# A small helical binder on the surface of CheW

The surface we are looking at belongs to the chemotaxis protein CheW from Betaproteobacteria. It is built mostly of beta strands, with a little helix and loop alongside, and mixes hydrophobic side chains with polar ones. Our candidate partner is a 92-residue minibinder, which we follow one substitution at a time. Every structure and binding effect here comes from computation, and none from measurement.

Target sequence: MNTREILSTFYVGDFYCGIHTKEVIELTKELEVTPVPLAPASILGLLNLRGQIVTAIDMRARLSCEPRKMSPDSIGIFYKQSDNLFSFVVNSVSEILELDQENFEPPPSNLASSALDFVAGVYKMPGRLLLVLNPSKLISGITLDHSM

Starting binder: GKEELIDEIIKLLKEVEGIEIPRSLYEGLSEEDLKELLEIAKRIEENPSEEIEEEFAKKFSKASRRNDPEKYKDNEGPYHIVMLYYRLKRSQ

Folding the sequences together gives this model.
């Protein structure tokens, strides 16, 4: 039985990534991030989305890419888990793809980095791999509400 | 039938907007909703604007919620997200 899925794809450094489109609640390049002192390296800070506090995650840092400051061209991909809002800040968006899950494969063993912890699997595309990310794992262990 | 309506909407949006919305997003919609979407797509082809594109996105999202109300809880239906993606991609 073939099951099709729709992915929102984007780039984090040289990684070609995707998240299920149904898990994306909004996107914007209007990112006014307030830095949080002493926050973990993968947290850019906080932003306000229509009165709601959103934790902005530096996806380059989260995937152990070489760090760079947020550029004006960065895009926030918004995700909600329970009562918590997050924005995955990425380099650029690519395409919305409809893919056949029959072609979904486990992460390759040679995917070297802590990024492997966040990859649910891959699709082989012409000339590149599409890394399907698990957003619940991307936010795992990230907390600003518990000033530890 | 519905298949012809979907084919025509997809063709018009690809020709004008340069994007192809996944066919599966249309397949659950009623024929009446598809006819409304086609009418708006023709207006986009004739005179593209953000206003008309937003009208398309709102109608599509409303139709999607009517077809599967438990799946969609806000105004950010799958077509609306796709259109935001397209606009952001163009600005890059």
């Amino acid at each position: 039985m073939n099951t099709r899925e729709i992915l929102s794809t984007f780039y984090v450094g040289d990684f070609y990534c995707g998240i299920h489109t149904k898990e994306v609640i909004e996107l914007t390049k209007e990112l006014e991030v307030t830095p949080v002192p002493l926050a973990p390296a993968s947290i850019l800070g906080l932003l306000n989305l229509r009165g709601q506090i959103v934790t902005a995650i530096d996806m380059r840092a989260r995937l152990s890419c070489e760090p760079r400051k947020m550029s004006p061209d960065s895009i926030g991909i918004f995700y909600k888990q329970s009562d918590n809002l997050f924005s995955f800040v990425v380099n650029s968006v690519s395409e919305i793809l409809e893919l056949d899950q029959e072609n979904f494969e486990p992460p390759p063993s040679n995917l070297a980095s802590s990024a492997l912890d966040f990859v649910a699997g891959v699709y082989k595309m012409p000339g590149r791999l599409l890394l399907v990310l698990n957003p619940s794992k991307l936010i795992s262990g990230i907390t600003l509400d518990h000033s530890m | 039938g519905k298949e012809e309506l979907i084919d025509e909407i997809i063709k018009l949006l690809k020709e004008v907007e340069g994007i192809e919305i996944p066919r599966s997003l249309y397949e659950g919609l009623s024929e009446e909703d598809l006819k409304e979407l086609l009418e708006i797509a023709k207006r986009i082809e004739e005179n593209p604007s953000e206003e008309i594109e937003e009208e398309f996105a709102k109608k599509f999202s409303k139709a999607s919620r009517r077809n599967d109300p438990e799946k969609y809880k806000d105004n950010e239906g799958p077509y609306h997200i796709v259109m935001l993606y397209y606009r952001l991609k163009r600005s890059q």

The starting design is our first lead, although the prediction cannot place it reliably on CheW. Each variant is built on the current lead and compared with it.

## 1. K89R

K89R, in the binder's fifth helix, comes out behind in the prediction. The substitution keeps the positive charge, but neither design docks convincingly, so we have no contacts to explain the difference.

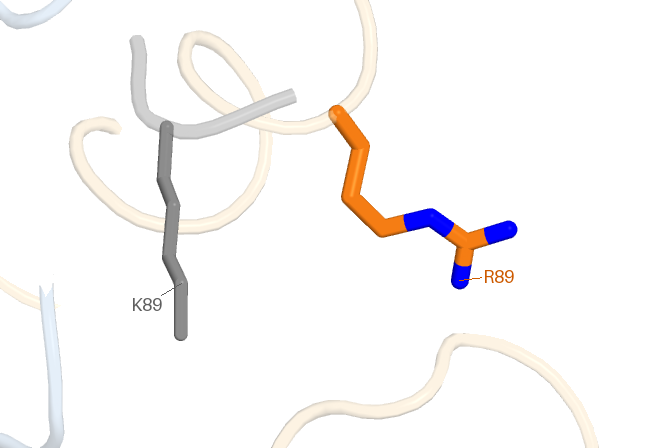
K89R with the old binder laid onto the new pose, old side chain gray and new one orange; no target residue, which would be blue, is close enough to draw. Throughout, dashed lines are the polar contacts of just the one model drawn; the description keeps to bonds found in a majority of the models.

## 2. Y85F

Y85F is a poorer predicted binder than the starting design. It removes a hydroxyl from an aromatic ring in the same helix. With placement uncertain before and after, the cause remains open.

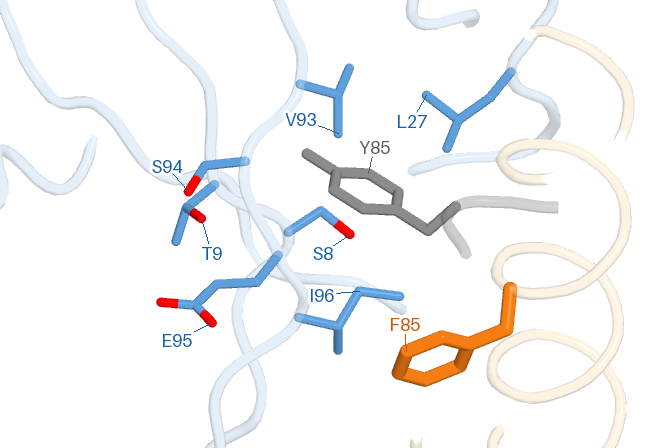
Y85F with target residues including Ser8, Thr9, Leu27 and Ile96.

## 3. L25M

With L25M, in the second helix, the design falls behind in the prediction. A branched hydrophobic side chain becomes a more flexible one, and there is still no dependable interface to interpret.

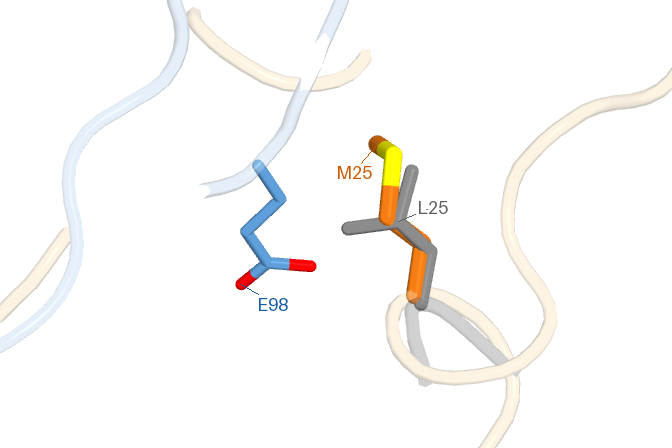
L25M near the target's Glu98, with the old binder laid onto the new pose.

## 4. K89M

K89M gives a poorer predicted binder. Methionine keeps much of lysine's length without its charge, but the binder's position on CheW stays unresolved, and we keep the starting design.

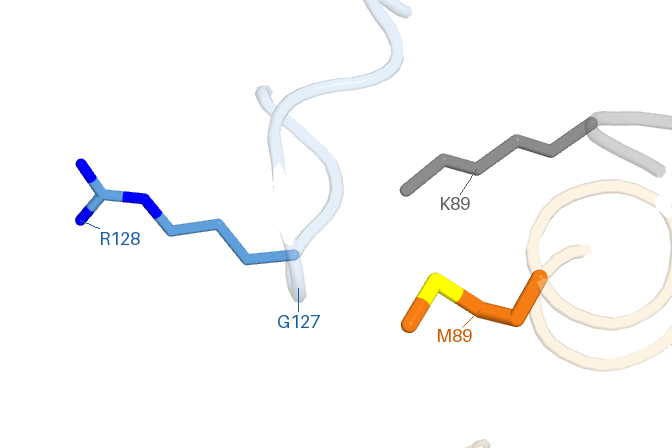
K89M near the target's Gly127 and Arg128, with the old binder laid onto the new pose.

## 5. P78F

P78F, in the fifth helix, comes out far ahead in the prediction. The binder now has a well-defined pose, with Phe78 resting against the target's Ile6, Thr21 and Lys22. The ring probably supplies an anchor that proline cannot, covering the isoleucine and the nonpolar parts of the other side chains. Removing proline may also help the helix. This variant becomes the current lead.

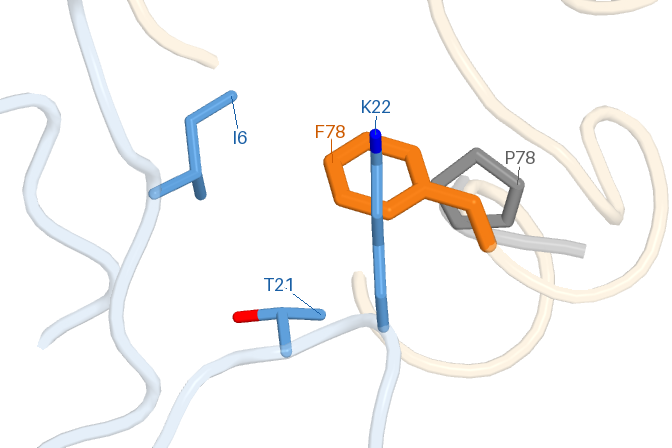
P78F with the target's Ile6, Thr21 and Lys22.

## 6. P22V

P22V is a far poorer predicted binder. In the current lead, Pro22 sits in a binder loop and touches the target's Glu98; with valine, the complex is no longer reliably placed. Proline's rigidity may hold that loop in a shape that fits.

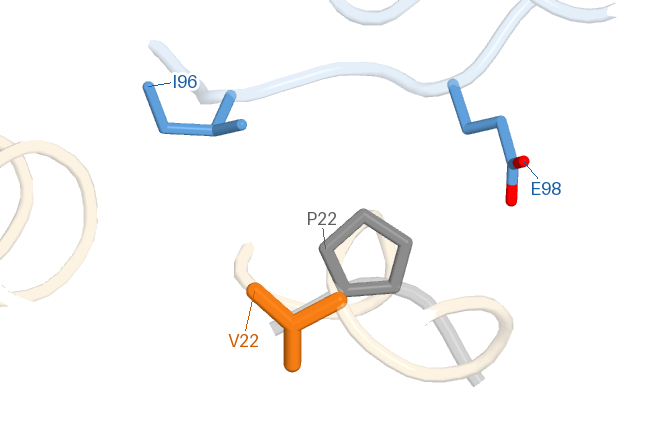
P22V laid onto the earlier design's pose, with the target's Ile96 and Glu98.

## 7. Q92M

The prediction puts Q92M far behind. Gln92, at the binder's flexible end, lies against the target's Ile75 and Ser92 and hydrogen bonds to the backbone of Val93. Methionine keeps the packing but loses the bond, which suggests that the polar tip matters here.

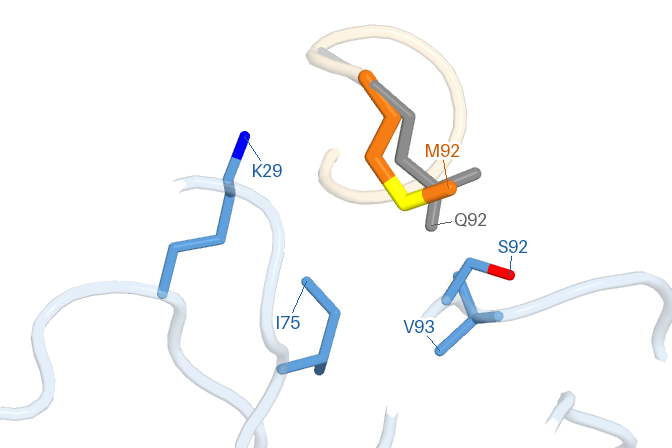
Q92M with the target's Lys29, Ile75, Ser92 and Val93.

## 8. L84P

L84P comes out far behind in the prediction. The binder's Leu84 meets the target's Leu27, and with proline the pose becomes uncertain. The substitution probably costs both a hydrophobic contact and the regular shape of the fifth helix, since proline has no backbone NH to donate.

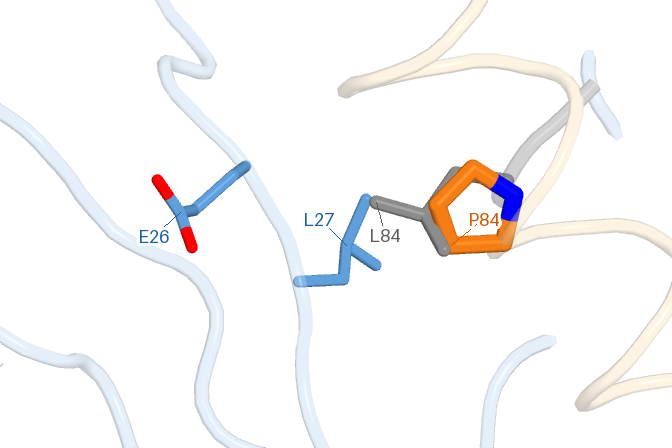
L84P with the target's Glu26 and Leu27.

## 9. K89R

K89R, now made alongside Phe78, is a better predicted binder. Lysine already touches the target's Ser94 and hydrogen bonds to its backbone. Arginine keeps these contacts and also reaches Val93, plausibly through its longer, broader side chain. The same substitution falls behind in variant 1, so its value seems to depend on an established pose. We carry it forward in the current lead.

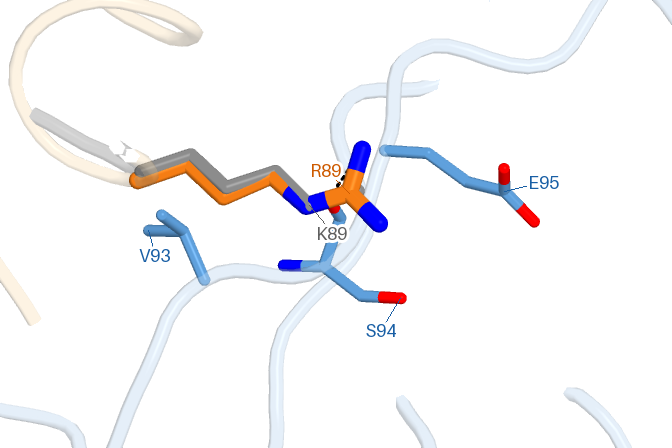
K89R with the target's Val93, Ser94 and Glu95.

## 10. Y85K

Y85K yields a far poorer predicted binder. The binder's Tyr85 nestles among the target's Ser8, Leu27, Val93, Ser94, Glu95 and Ile96, and hydrogen bonds to the backbone of Thr9, Ser94 and Glu95. Lysine leaves no trustworthy pose. A slender, charged side chain is probably ill suited to this partly hydrophobic space.

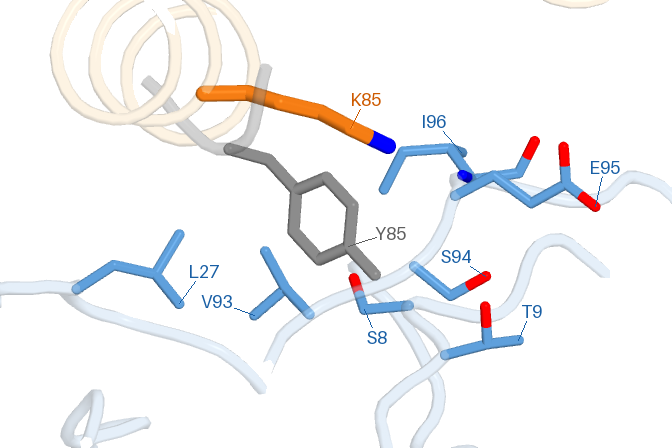
Y85K laid onto the earlier design's pose, with target residues including Leu27, Val93 and Ile96.

## 11. Q92N

Q92N trails the current lead in the prediction. Asparagine keeps the amide on a shorter arm, loses the bond to Val93 and only grazes the target's Lys29, Asp73, Ile75, Ser92 and Val93. The binder's Ile81 also loses contact with the target's Ile25. Glutamine appears to offer both the right reach and the right polarity, though the contacts do not explain why asparagine costs less than methionine.

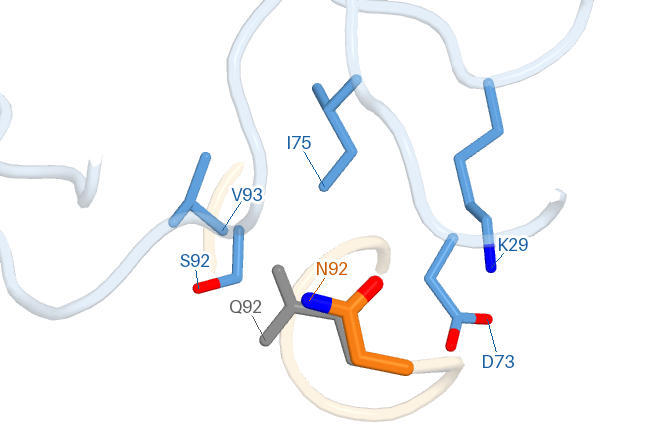
Q92N with the target's Lys29, Asp73, Ile75, Ser92 and Val93.

## 12. Y86R

With Y86R, the design drops far behind in the prediction. Tyr86, in the fifth helix, leans on the target's Ile96 and hydrogen bonds to its backbone, whereas arginine makes no lasting contact. The binder's Tyr85 also loses its bonds to Ser94 and Glu95, and its Leu88 parts from the target's Thr28. Tyr86 may therefore help seat the whole helix.

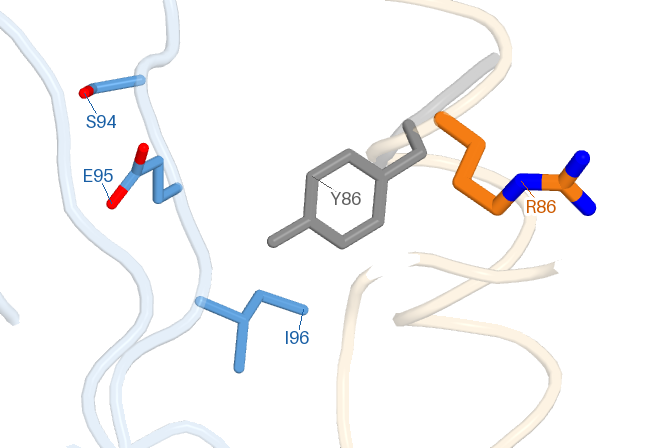
Y86R with the target's Ser94, Glu95 and Ile96.

## 13. Y85N

Y85N is a much poorer predicted binder. Tyrosine's broad contact with the target's strands gives way to an unresolved pose. Asparagine can form hydrogen bonds, but it is probably too small and polar to cover the target's Leu27, Val93 and Ile96.

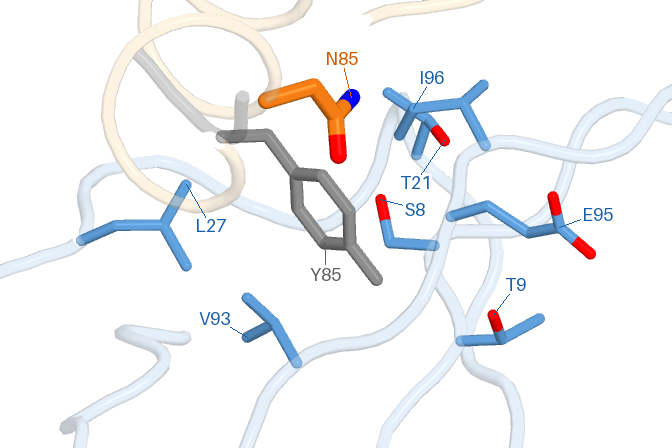
Y85N laid onto the earlier design's pose, with target residues including Thr9, Leu27, Val93 and Ile96.

## 14. I81W

The prediction places I81W far behind. Ile81, on the fifth helix, fits against the target's Val24, Ile25 and Glu26. With tryptophan the binder finds no settled position, suggesting that the double ring is too bulky for this spot.

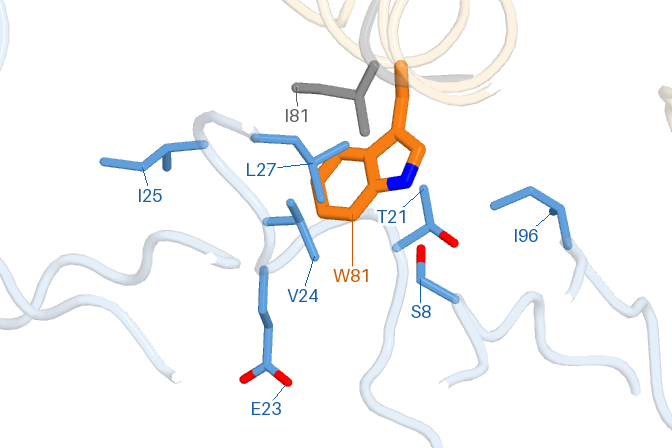
I81W laid onto the earlier design's pose, with target residues including Val24, Ile25 and Leu27.

## 15. Y85F

Y85F, this time with Phe78 and Arg89 present, comes out ahead in the prediction. Phenylalanine gives up tyrosine's hydrogen bonds yet keeps its packing against the target's Ser8, Leu27 and Val93 through Ile96. Set beside lysine and asparagine, this points to the ring as the essential part. The hydroxyl's bonds may not repay the cost of taking it out of water. As at position 89, the benefit is absent in the undocked starting design. This variant becomes the current lead.

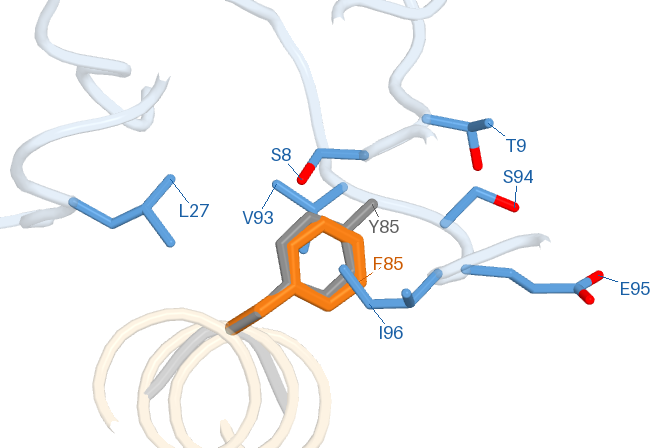
Y85F with the target's Ser8, Thr9, Leu27 and Val93 through Ile96.

## 16. R89Y

R89Y makes a far poorer predicted binder. Arginine contacts the target's Val93 and Ser94 and bonds to the Ser94 backbone; tyrosine leaves the docking uncertain. A rigid ring probably cannot reach that backbone as the flexible arginine and lysine do.

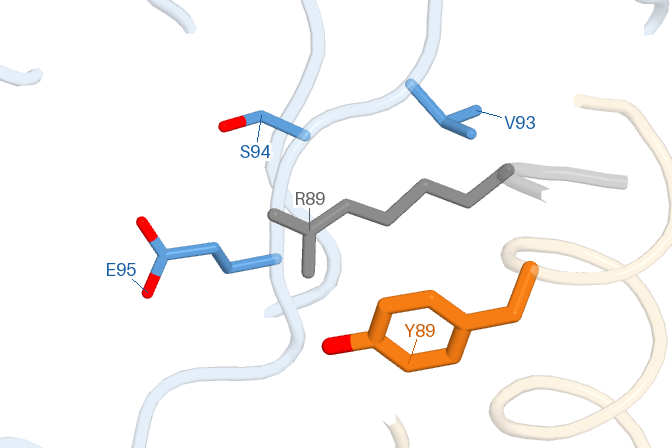
R89Y laid onto the earlier design's pose, with the target's Val93, Ser94 and Glu95.

## 17. I81Y

I81Y finishes far behind in the prediction. Isoleucine's fit against the target's Val24, Ile25 and Glu26 is again replaced by an unreliable pose. Tyrosine and tryptophan together suggest that there is little room here for a large aromatic side chain.

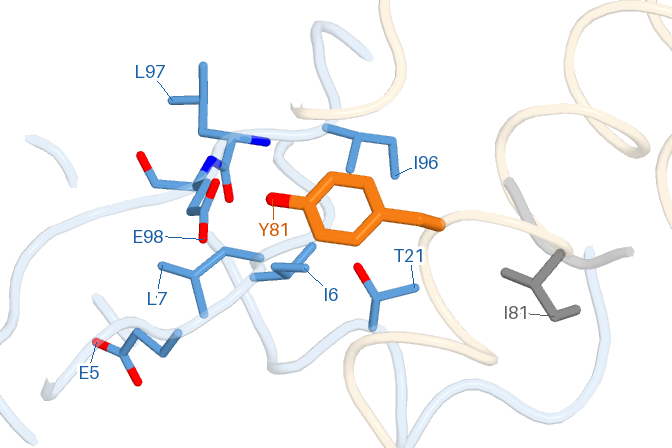
I81Y laid onto the earlier design's pose, with target residues including Ile6, Thr21 and Ile96.

## The final design and what CheW asks of a binder

The best design is variant 15, which carries P78F+Y85F+K89R. It is a far better predicted binder than the starting design, and its modelled interface is well defined.

Final binder: GKEELIDEIIKLLKEVEGIEIPRSLYEGLSEEDLKELLEIAKRIEENPSEEIEEEFAKKFSKASRRNDPEKYKDNEGFYHIVMLFYRLRRSQ

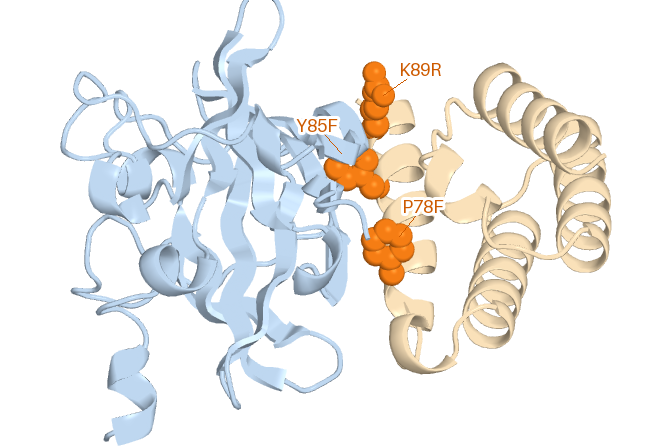
The final complex, with the target pale blue, the binder pale orange and the side chains that differ from the start as orange spheres.

The predictions favor a binder whose fifth helix carries the interface. They favor phenylalanine at binder position 78, over the target's Ile6, Thr21 and Lys22, and again at 85, among the target's Leu27, Val93 and Ile96. Between those rings, the binder's compact Ile81 meets target residues 24 to 26, and its Leu84 covers Leu27.

Along the target's strand from Val93 to Ile96, they favor side chains that both pack and hydrogen bond to the backbone: the binder's Tyr86, Arg89 and Gln92. The binder's Pro22 is worth keeping beside the target's Glu98. Its Ser24, Leu25 and Leu88 also make contact, with Glu98, Ile6 and the patch around Leu27 respectively, but are not varied in a docked design.

The predictions argue against large rings at binder position 81, proline at 84, charged or small polar residues at 85, arginine at 86, tyrosine at 89, and a shorter or nonpolar side chain at 92. They also favor securing a pose before refining it, since the substitutions kept at 85 and 89 help only once the binder has a place to sit.